Designing an antibody against ThiS

Our target is the thiamine biosynthesis protein ThiS from a Gammaproteobacteria bacterium. Here is its sequence: MLGSSPIKIFINGDLKKFPQETNIVSVLESLNISSKHIAIEINESLVFRSYWEETHLKDGDKVEIVKAIGGG

The site spans a short helix, the loops around it and neighbouring strands. Facing it is an antibody Fv, with heavy and light variable domains that start out like this: VH: EVQLVESGGGVVQPGRSLRLSCAASGFTFSDYLMHWVRQAPGKGLEWVAVIGSSGTAKYYADSVKGRFTISRDNSKSTLYLQMNNLRAEDTAVYYCARDKFLAGGPEPPNSPAFAYWGQGTLVTVSS VL: QSVLTQPPSVSAAPGQKVTISCSGSSSNIGRVSVSWYQQLPGTAPKLLIYDNNKRPSGIPDRFSGSKSGTSATLGITGLQTGDEADYYCGTGDVFDPIFVFGGGTKLTVL

In silico complex, binder last:
């Protein structure tokens, strides 16, 4: 329903605010980041790509968006 | 008790279509990713497809891309696999499998693991 | 053509120990958790190990899992004739939204 305070999360070290119930897909769309050839870690744990839609972020999460750089 | 029951298997000719269903009970279906896994007679397991909990994200093994469509109806707690343009190599037992980890846990899952499986439904593609 | 390579078969006597290997790559086993499955003849697969080394409730501690580099290992001690089955490793990939099983290992208890 109407959310409480926005959550504050770190994206590659930069603090950003998002609504409650934000998922990884919403973060990528909000930041205009292509989902191709990237991996995502939350709090140093890889999040399997098929889980992005149902992985909801919480206040204080540390998100790393990692790009594949050629033959990786 | 978690239960997964596949249905819709049978004998079909090459080039035809078939739709499999997997009825789920004993858990909140809409909280879980669901998978199809198949096993040709005398062969190993082959992962086929996954669908996200909302039904939006869908991913397929290369062997079935463009021919198979995974879908779900969360109001009916049912998973589907639409199989078009069937080939002899699609002959297999098809299992519905529930991903072990779900949204709402304390940590995002790292990789799928399948703690619950149906008993499978046999699809035979032959003339 | 499994990207995860397992030996086709292993065997040992009752009471002994076996290990079953699963070799992959840096983008799968190297970074993604491994699960292991037992398939008894004529049955659906059963989860033995998840998150590399964790056992679901009901799996005895004589089944163990480990991972080093791009390889994972299932260990089975105190072999019983009821352990005769096919065993599969499985994992995802960091970049591709896929899951893959190894080719399977047939365990014979002699």
């Amino acid at each position: 329903m109407l959310g409480s305070s926005p959550i504050k999360i770190f994206i590659n070290g930069d603090l950003k605010k998002f609504p409650q119930e934000t998922n990884i897909v919403s973060v990528l769309e909000s930041l205009n980041i292509s989902s191709k050839h990237i991996a995502i870690e939350i709090n140093e744990s890889l999040v399997f790509r098929s889980y992005w839609e149902e992985t909801h972020l919480k206040d204080g999460d540390k998100v790393e968006i990692v790009k594949a750089i050629g033959g990786g | 008790e978690v239960q997964l029951v596949e249905s819709g298997g049978g004998v079909v000719q090459p080039g035809r279509s078939l739709r499999l269903s997997c009825a789920a009970s004993g858990f909140t279906f809409s909280d879980y990713l669901m998978h199809w896994v198949r096993q040709a007679p005398g062969k190993g397991l082959e992962w086929v497809a996954v669908i996200g909990s909302s039904g939006t994200a869908k991913y397929y093994a290369d062997s079935v891309k463009g021919r198979f469509t995974i879908s779900r109806d969360n109001s009916k707690s049912t998973l589907y696999l639409q199989m078009n343009n069937l080939r002899a190599e699609d002959t297999a037992v098809y299992y519905c499998a529930r991903d072990k980890f779900l949204a709402g846990g304390p940590e995002p899952p790292n990789s799928p693991a399948f703690a619950y499986w149906g008993q499978g439904t046999l699809v035979t593609v032959s003339s | 053509q499994s990207v995860l390579t397992q030996p086709p078969s292993v065997s040992a006597a009752p009471g002994q120990k076996v290990t079953i290997s699963c070799s992959g790559s840096s983008s799968n086993i190297g970074r993604v958790s491994v699960s292991w499955y037992q398939q008894l003849p004529g049955t659906a697969p059963k989860l033995l190990i998840y998150d590399n080394n964790k056992r679901p409730s009901g799996i005895p501690d004589r089944f163990s899992g480990s991972k080093s580099g791009t390889s994972a290992t299932l260990g089975i001690t105190g072999l019983q004739t009821g352990d005769e089955a096919d065993y599969y490793c499985g994992t995802g990939d960091v970049f591709d939204p896929i899951f893959v099983f190894g080719g399977g290992t047939k365990l014979t208890v002699l």

Numbering runs sequentially along each chain and follows no antibody scheme. I call antibody residues heavy or light, and the others belong to the target. All the structures and binding effects here come from computation, and none has been measured.

At the start, the heavy chain meets the target's helix at Ser50, Tyr51, Glu53 and Glu54, along with the hydrophobic loop of Leu46, Val47 and Phe48. The light chain covers Ile38, Ala39, Leu46, Arg49 and Ala68, and light Arg31 forms a salt bridge with Glu41. We compare each candidate with the best so far, which I call the working design.

We begin with light Val94→Leu, which shows a predicted gain in affinity over the starting design. In CDR-L3, valine rests against target Leu46, while leucine keeps that contact and also reaches Ala39. This nonpolar patch probably has room for a little more hydrocarbon. We keep the leucine.

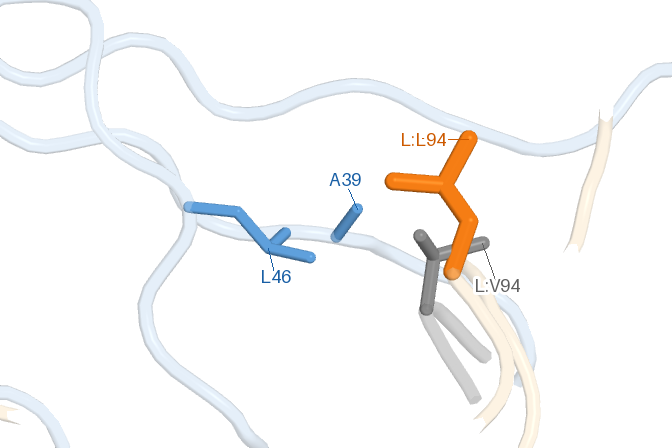
Light Val94→Leu, with the old side chain in gray, the new one in orange, and target Ala39 and Leu46 in blue. Each close-up shows one of several predicted models, with close polar atoms joined by dashes; some don't hold up in repeat predictions, and the text doesn't count them.

Next is heavy Pro112→Val, computed to be detrimental to binding. This CDR-H3 proline lies against target Phe48, and with valine the complex cannot be modelled reliably. Proline's ring restricts the backbone, so it may be holding the loop in shape. The proline stays.

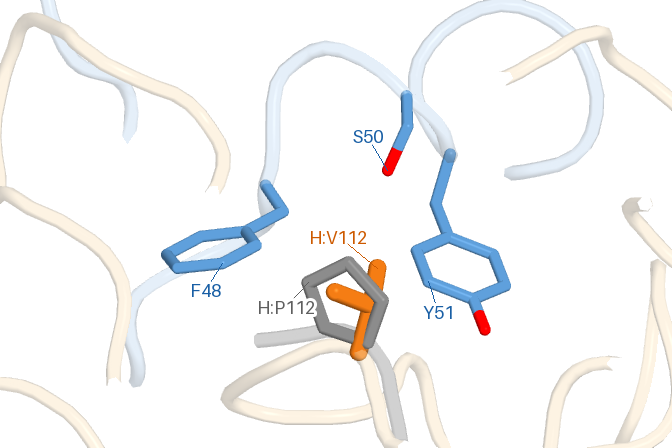
Heavy Pro112→Val beside target Phe48, Ser50 and Tyr51.

If we make heavy Pro109→Arg, the working design is expected to be outperformed. Both residues pack against target Tyr51 and form a main-chain hydrogen bond with Phe48, while neighbouring heavy Pro108 loses its contacts with Val47 and Thr55. These contacts don't explain the gain, but the arginine is carried forward.

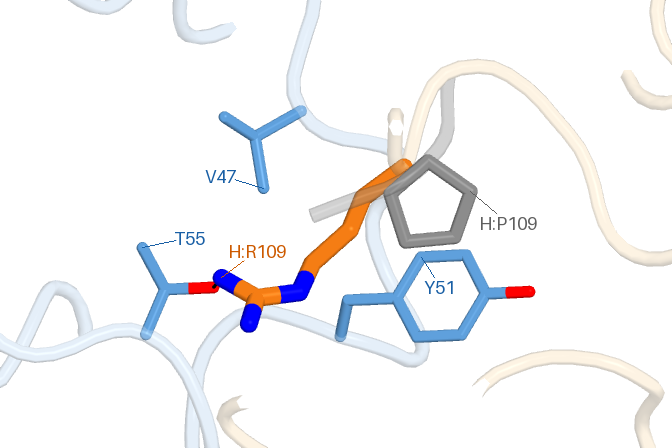
Heavy Pro109→Arg with target Val47, Tyr51 and Thr55.

Compared with the working design, the candidate carrying light Asp93→Phe gains predicted affinity. The substitution trades a negative charge in CDR-L3 for an aromatic ring, yet either side chain only grazes target Phe48, so the cause is unclear. We adopt it.

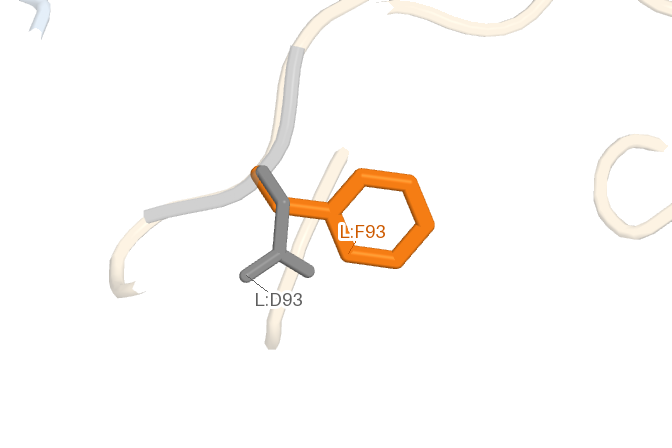
Light Asp93→Phe, with no target residue near enough to draw.

For binding, heavy Phe101→Trp + heavy Pro112→Met + light Leu94→Ile is predicted to be detrimental. Tryptophan settles against target Tyr51, which phenylalanine hardly reached, methionine keeps the Phe48 contact, and heavy Arg109 picks up Val47. However, the isoleucine lets go of Ala39, and light Phe95 loses Val66. We can't assign the loss to any one substitution, and we keep none.

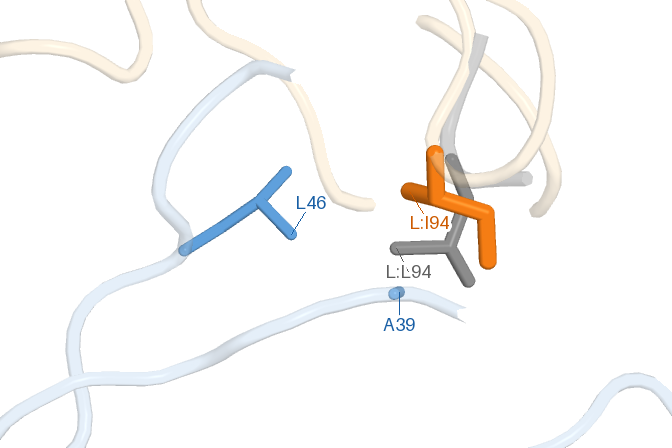
Light Leu94→Ile next to target Ala39 and Leu46.

If heavy Thr56→Ile + heavy Arg109→Asn + heavy Pro112→Gly goes ahead, the working design is predicted to remain by far the better binder. In that design, the threonine skims target Glu53 and the proline sits on Phe48, while the arginine holds Phe48 and Tyr51 and by now also hydrogen-bonds to Thr55. The candidate has no trustworthy placement to compare. A more flexible CDR-H3 is one possible cause, and we set the candidate aside.

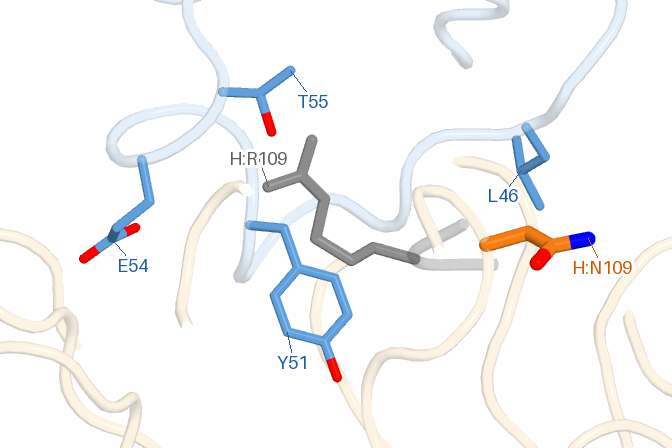
Heavy Arg109→Asn, laid onto the earlier design's pose, with target Leu46, Tyr51, Glu54 and Thr55.

The candidate with heavy Leu33→His + heavy Asp99→Glu + light Leu94→Val shows a loss of computed affinity. Histidine in CDR-H1 keeps leucine's packing on target Ser50, Tyr51 and Glu54 and adds a hydrogen bond to Glu54. Glutamate preserves aspartate's bond to Tyr51, and heavy Pro108 and heavy Asn110 gain contacts. Valine, though, scarcely reaches Ala39 and Leu46. Our first candidate suggests that this retreat contributes, and the working design stands.

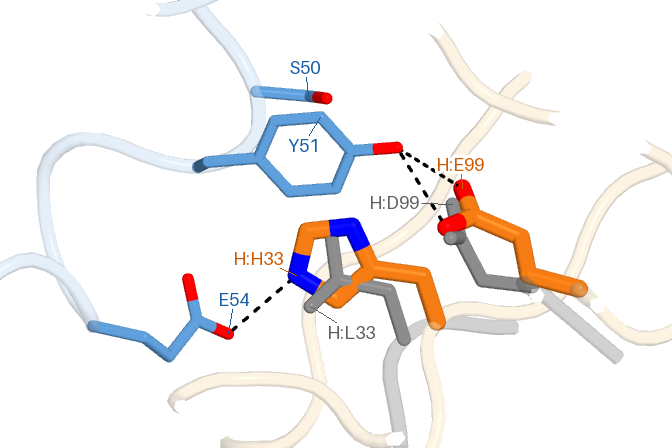
Heavy Leu33→His + heavy Asp99→Glu facing target Ser50, Tyr51 and Glu54.

Now heavy Asp99→Leu, which is strongly detrimental to modelled binding. This CDR-H3 aspartate both packs against target Tyr51 and hydrogen-bonds to it. Leucine is similar in shape and still packs, but its side chain cannot accept a hydrogen bond. That polar partnership seems to matter a great deal, and we retain aspartate.

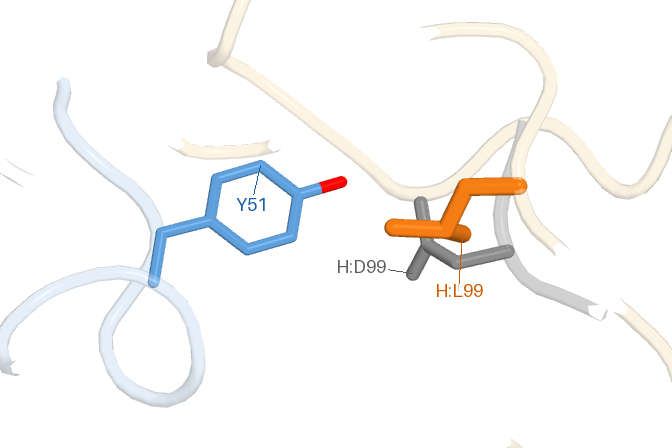
Heavy Asp99→Leu beside target Tyr51.

If we introduce light Val32→Phe, the working design is expected to stay well ahead. Valine in CDR-L1 only brushes target Leu46, whereas phenylalanine presses on Leu46 and Phe48, and CDR-H3 gains contacts too. The added contacts don't account for the loss, though the ring may be crowding the loops. Valine stays.

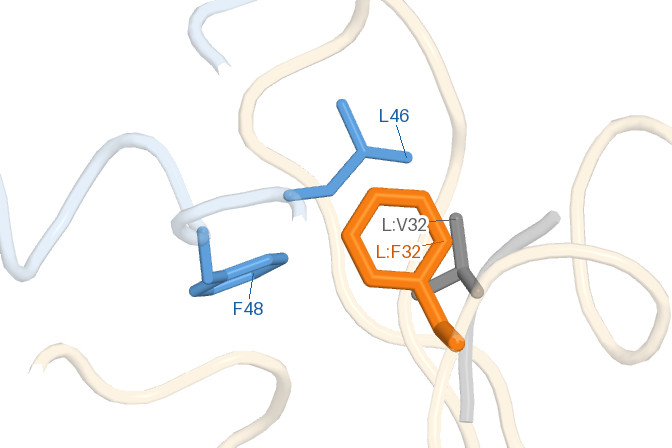
Light Val32→Phe with target Leu46 and Phe48.

Against the working design, heavy Gly52→Glu + light Phe95→Glu shows a large drop in predicted affinity. The glycine lies just within reach of target Glu54, and the phenylalanine spreads across Ile38, Ala39, Val66, Lys67 and Ala68. The new complex is too uncertain to read. Plausibly one glutamate is repelled by the acidic helix and the other is a poor match for a mostly nonpolar surface. We take neither.

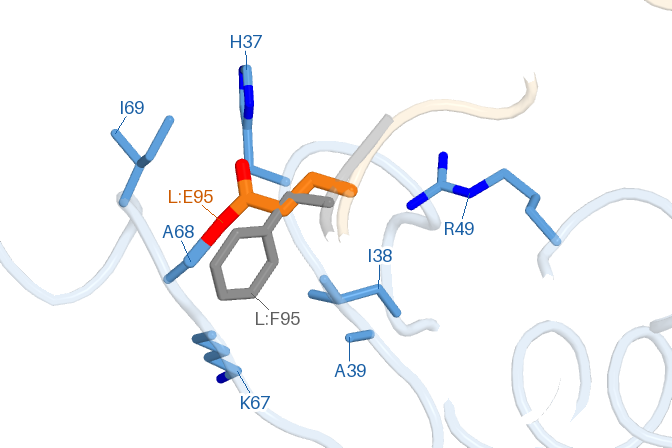
Light Phe95→Glu among target residues including Ile38, Ala39, Lys67 and Ala68.

As far as binding goes, heavy Ser111→Tyr is computed to be very detrimental. Serine makes only glancing contact with target Phe48 and Tyr51, and the tyrosine version has a backbone hydrogen bond to Tyr51. That doesn't explain the result, although a bulky ring may fit badly in this stretch of CDR-H3. We stay with serine.

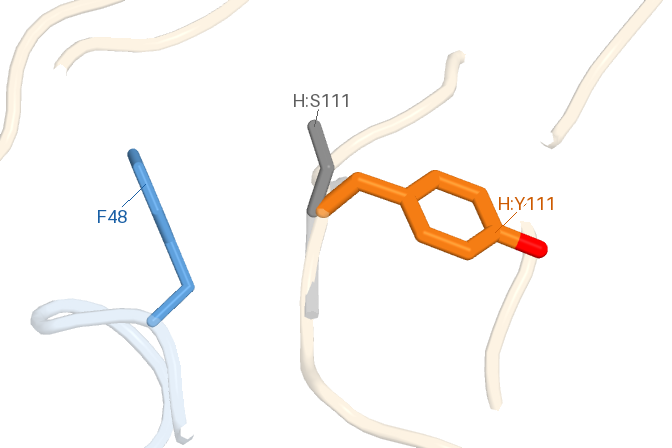
Heavy Ser111→Tyr near target Phe48.

With heavy Asn110→Ser + light Leu94→Ile, the working design is expected to be roughly matched. Serine touches target Leu46 as asparagine did, while isoleucine keeps Ala39 and gives up Leu46. Both substitutions preserve the side chain's general character, which may be why the pair is tolerated. We don't carry it forward.

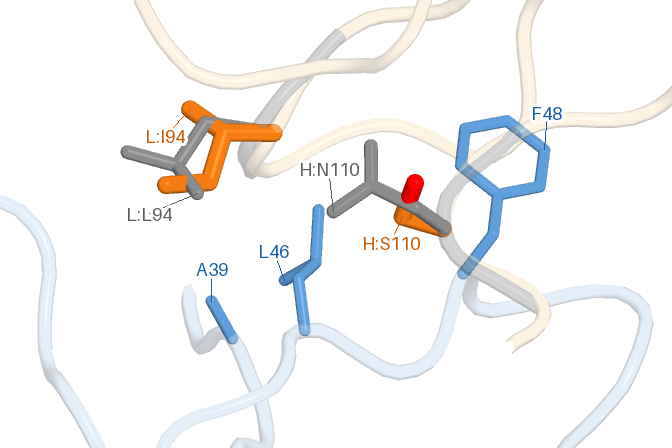
Light Leu94→Ile + heavy Asn110→Ser with target Ala39, Leu46 and Phe48.

The candidate carrying heavy Thr56→Gly shows essentially no change in predicted affinity. Either residue at this CDR-H2 position is only marginally in touch with target Glu53, so the side chain probably contributes little. Heavy Ala57 gains a backbone hydrogen bond to Glu53 without a net benefit, and threonine remains.

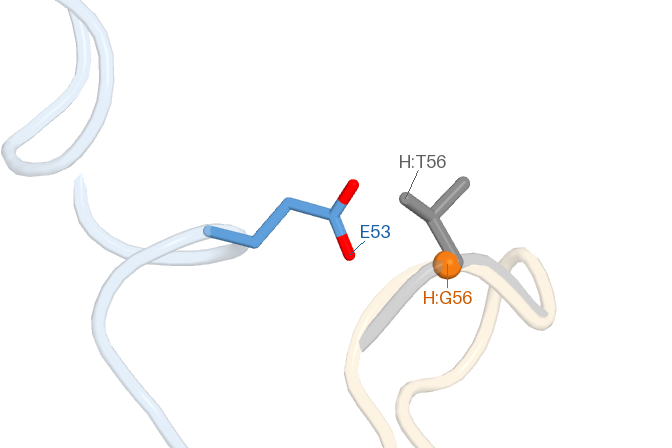
Heavy Thr56→Gly beside target Glu53.

Heavy Ala57→Ser + heavy Tyr59→Phe is beneficial for modelled binding. Where alanine hardly met target Glu53, serine hydrogen-bonds to it through both backbone and side chain. Phenylalanine lies on Arg49 and Ser50 just as tyrosine did. A hydroxyl is a natural partner for a carboxylate, but neither substitution is tested alone. Both join the working design.

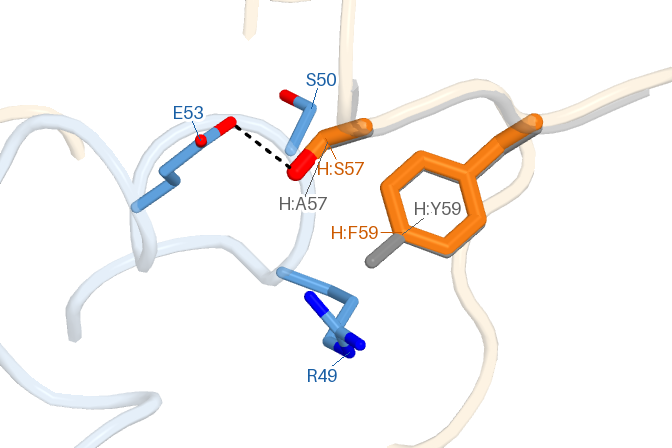
Heavy Ala57→Ser + heavy Tyr59→Phe with target Arg49, Ser50 and Glu53.

If heavy Val50→Thr + heavy Gly104→Phe + light Pro97→Ser goes ahead, the working design is predicted to be outperformed. Threonine eases away from target Ser50, where valine packed. Phenylalanine covers Glu54 and His56, where glycine offered almost nothing, and serine keeps proline's contact with Arg49. Meanwhile, heavy Pro112 gains Tyr51, and light Phe95 gains a backbone hydrogen bond to Arg49. The benefit could come from added coverage, loop adjustment or both. We keep all three substitutions.

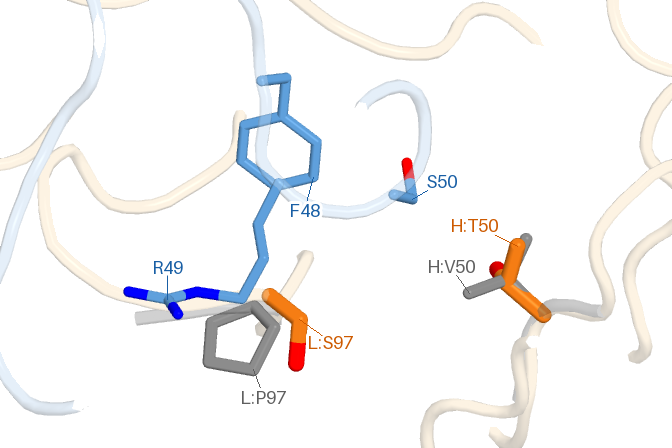
Light Pro97→Ser + heavy Val50→Thr with target Phe48, Arg49 and Ser50.

Relative to that working design, heavy Gly52→Ser + heavy Ser57→Ile + heavy Arg109→Lys loses computed affinity. The new serine and heavy Thr56 gain hydrogen bonds to target Glu53, and light Val32 reaches Phe48. But isoleucine merely packs on Glu53, lysine keeps Phe48 and Tyr51 without arginine's bond to Thr55, and heavy Leu33 loses Glu54. The new contacts apparently fail to make up for the old, so we decline this candidate.

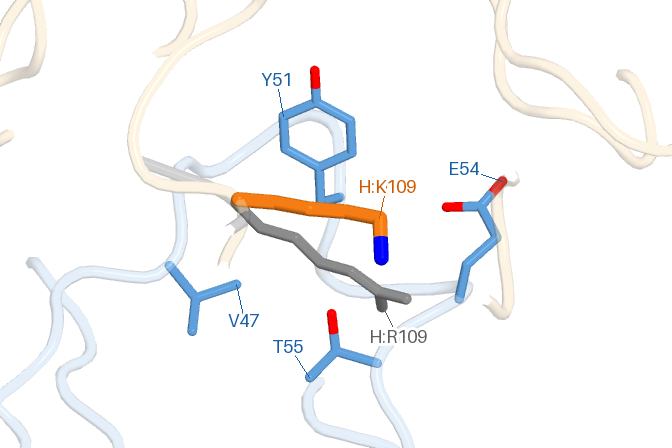
Heavy Arg109→Lys with target Val47, Tyr51, Glu54 and Thr55.

Our best design therefore carries heavy Val50→Thr + Ala57→Ser + Tyr59→Phe + Gly104→Phe + Pro109→Arg, together with light Asp93→Phe + Val94→Leu + Pro97→Ser. It is predicted to bind far better than the start, and its interface is modelled with confidence. Here is its sequence: VH: EVQLVESGGGVVQPGRSLRLSCAASGFTFSDYLMHWVRQAPGKGLEWVATIGSSGTSKFYADSVKGRFTISRDNSKSTLYLQMNNLRAEDTAVYYCARDKFLAFGPEPRNSPAFAYWGQGTLVTVSS VL: QSVLTQPPSVSAAPGQKVTISCSGSSSNIGRVSVSWYQQLPGTAPKLLIYDNNKRPSGIPDRFSGSKSGTSATLGITGLQTGDEADYYCGTGFLFDSIFVFGGGTKLTVL

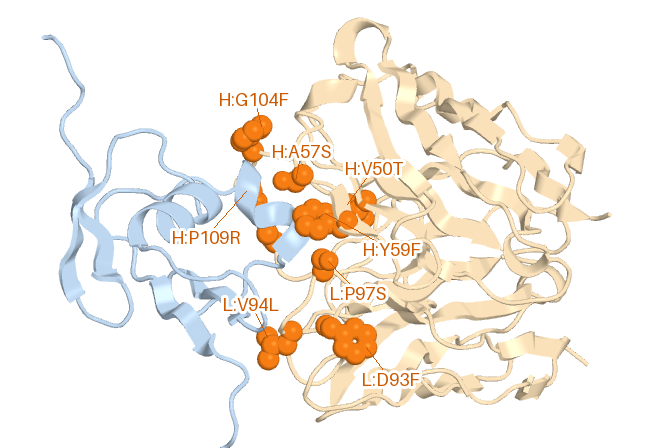
The whole final complex, with the target in pale blue, the antibody in pale orange and the side chains that differ from the start as orange spheres.

So what does ThiS want from a binder? On its nonpolar strands and Leu46, the predictions favor hydrophobic cover, with an aromatic ring at light 95 and a leucine-sized side chain at light 94. Around target Tyr51, they favor a hydrogen-bond acceptor, heavy Asp99, with heavy Leu33 packed alongside. Along the Phe48 loop, they favor arginine at heavy 109 and proline at heavy 112. At the acidic end of the helix, the favored design offers Glu53 small hydrogen-bond donors, heavy Ser54 and heavy Ser57, and lays heavy Phe104 over Glu54 and His56, though the evidence for positions 57 and 104 comes from combined substitutions.

The predictions argue against a nonpolar residue at heavy 99, large rings at light 32 or heavy 111, and the pair of glutamates at heavy 52 and light 95. They favor side chains that match the local chemistry and the available room, since extra contacts alone do not reliably improve predicted binding.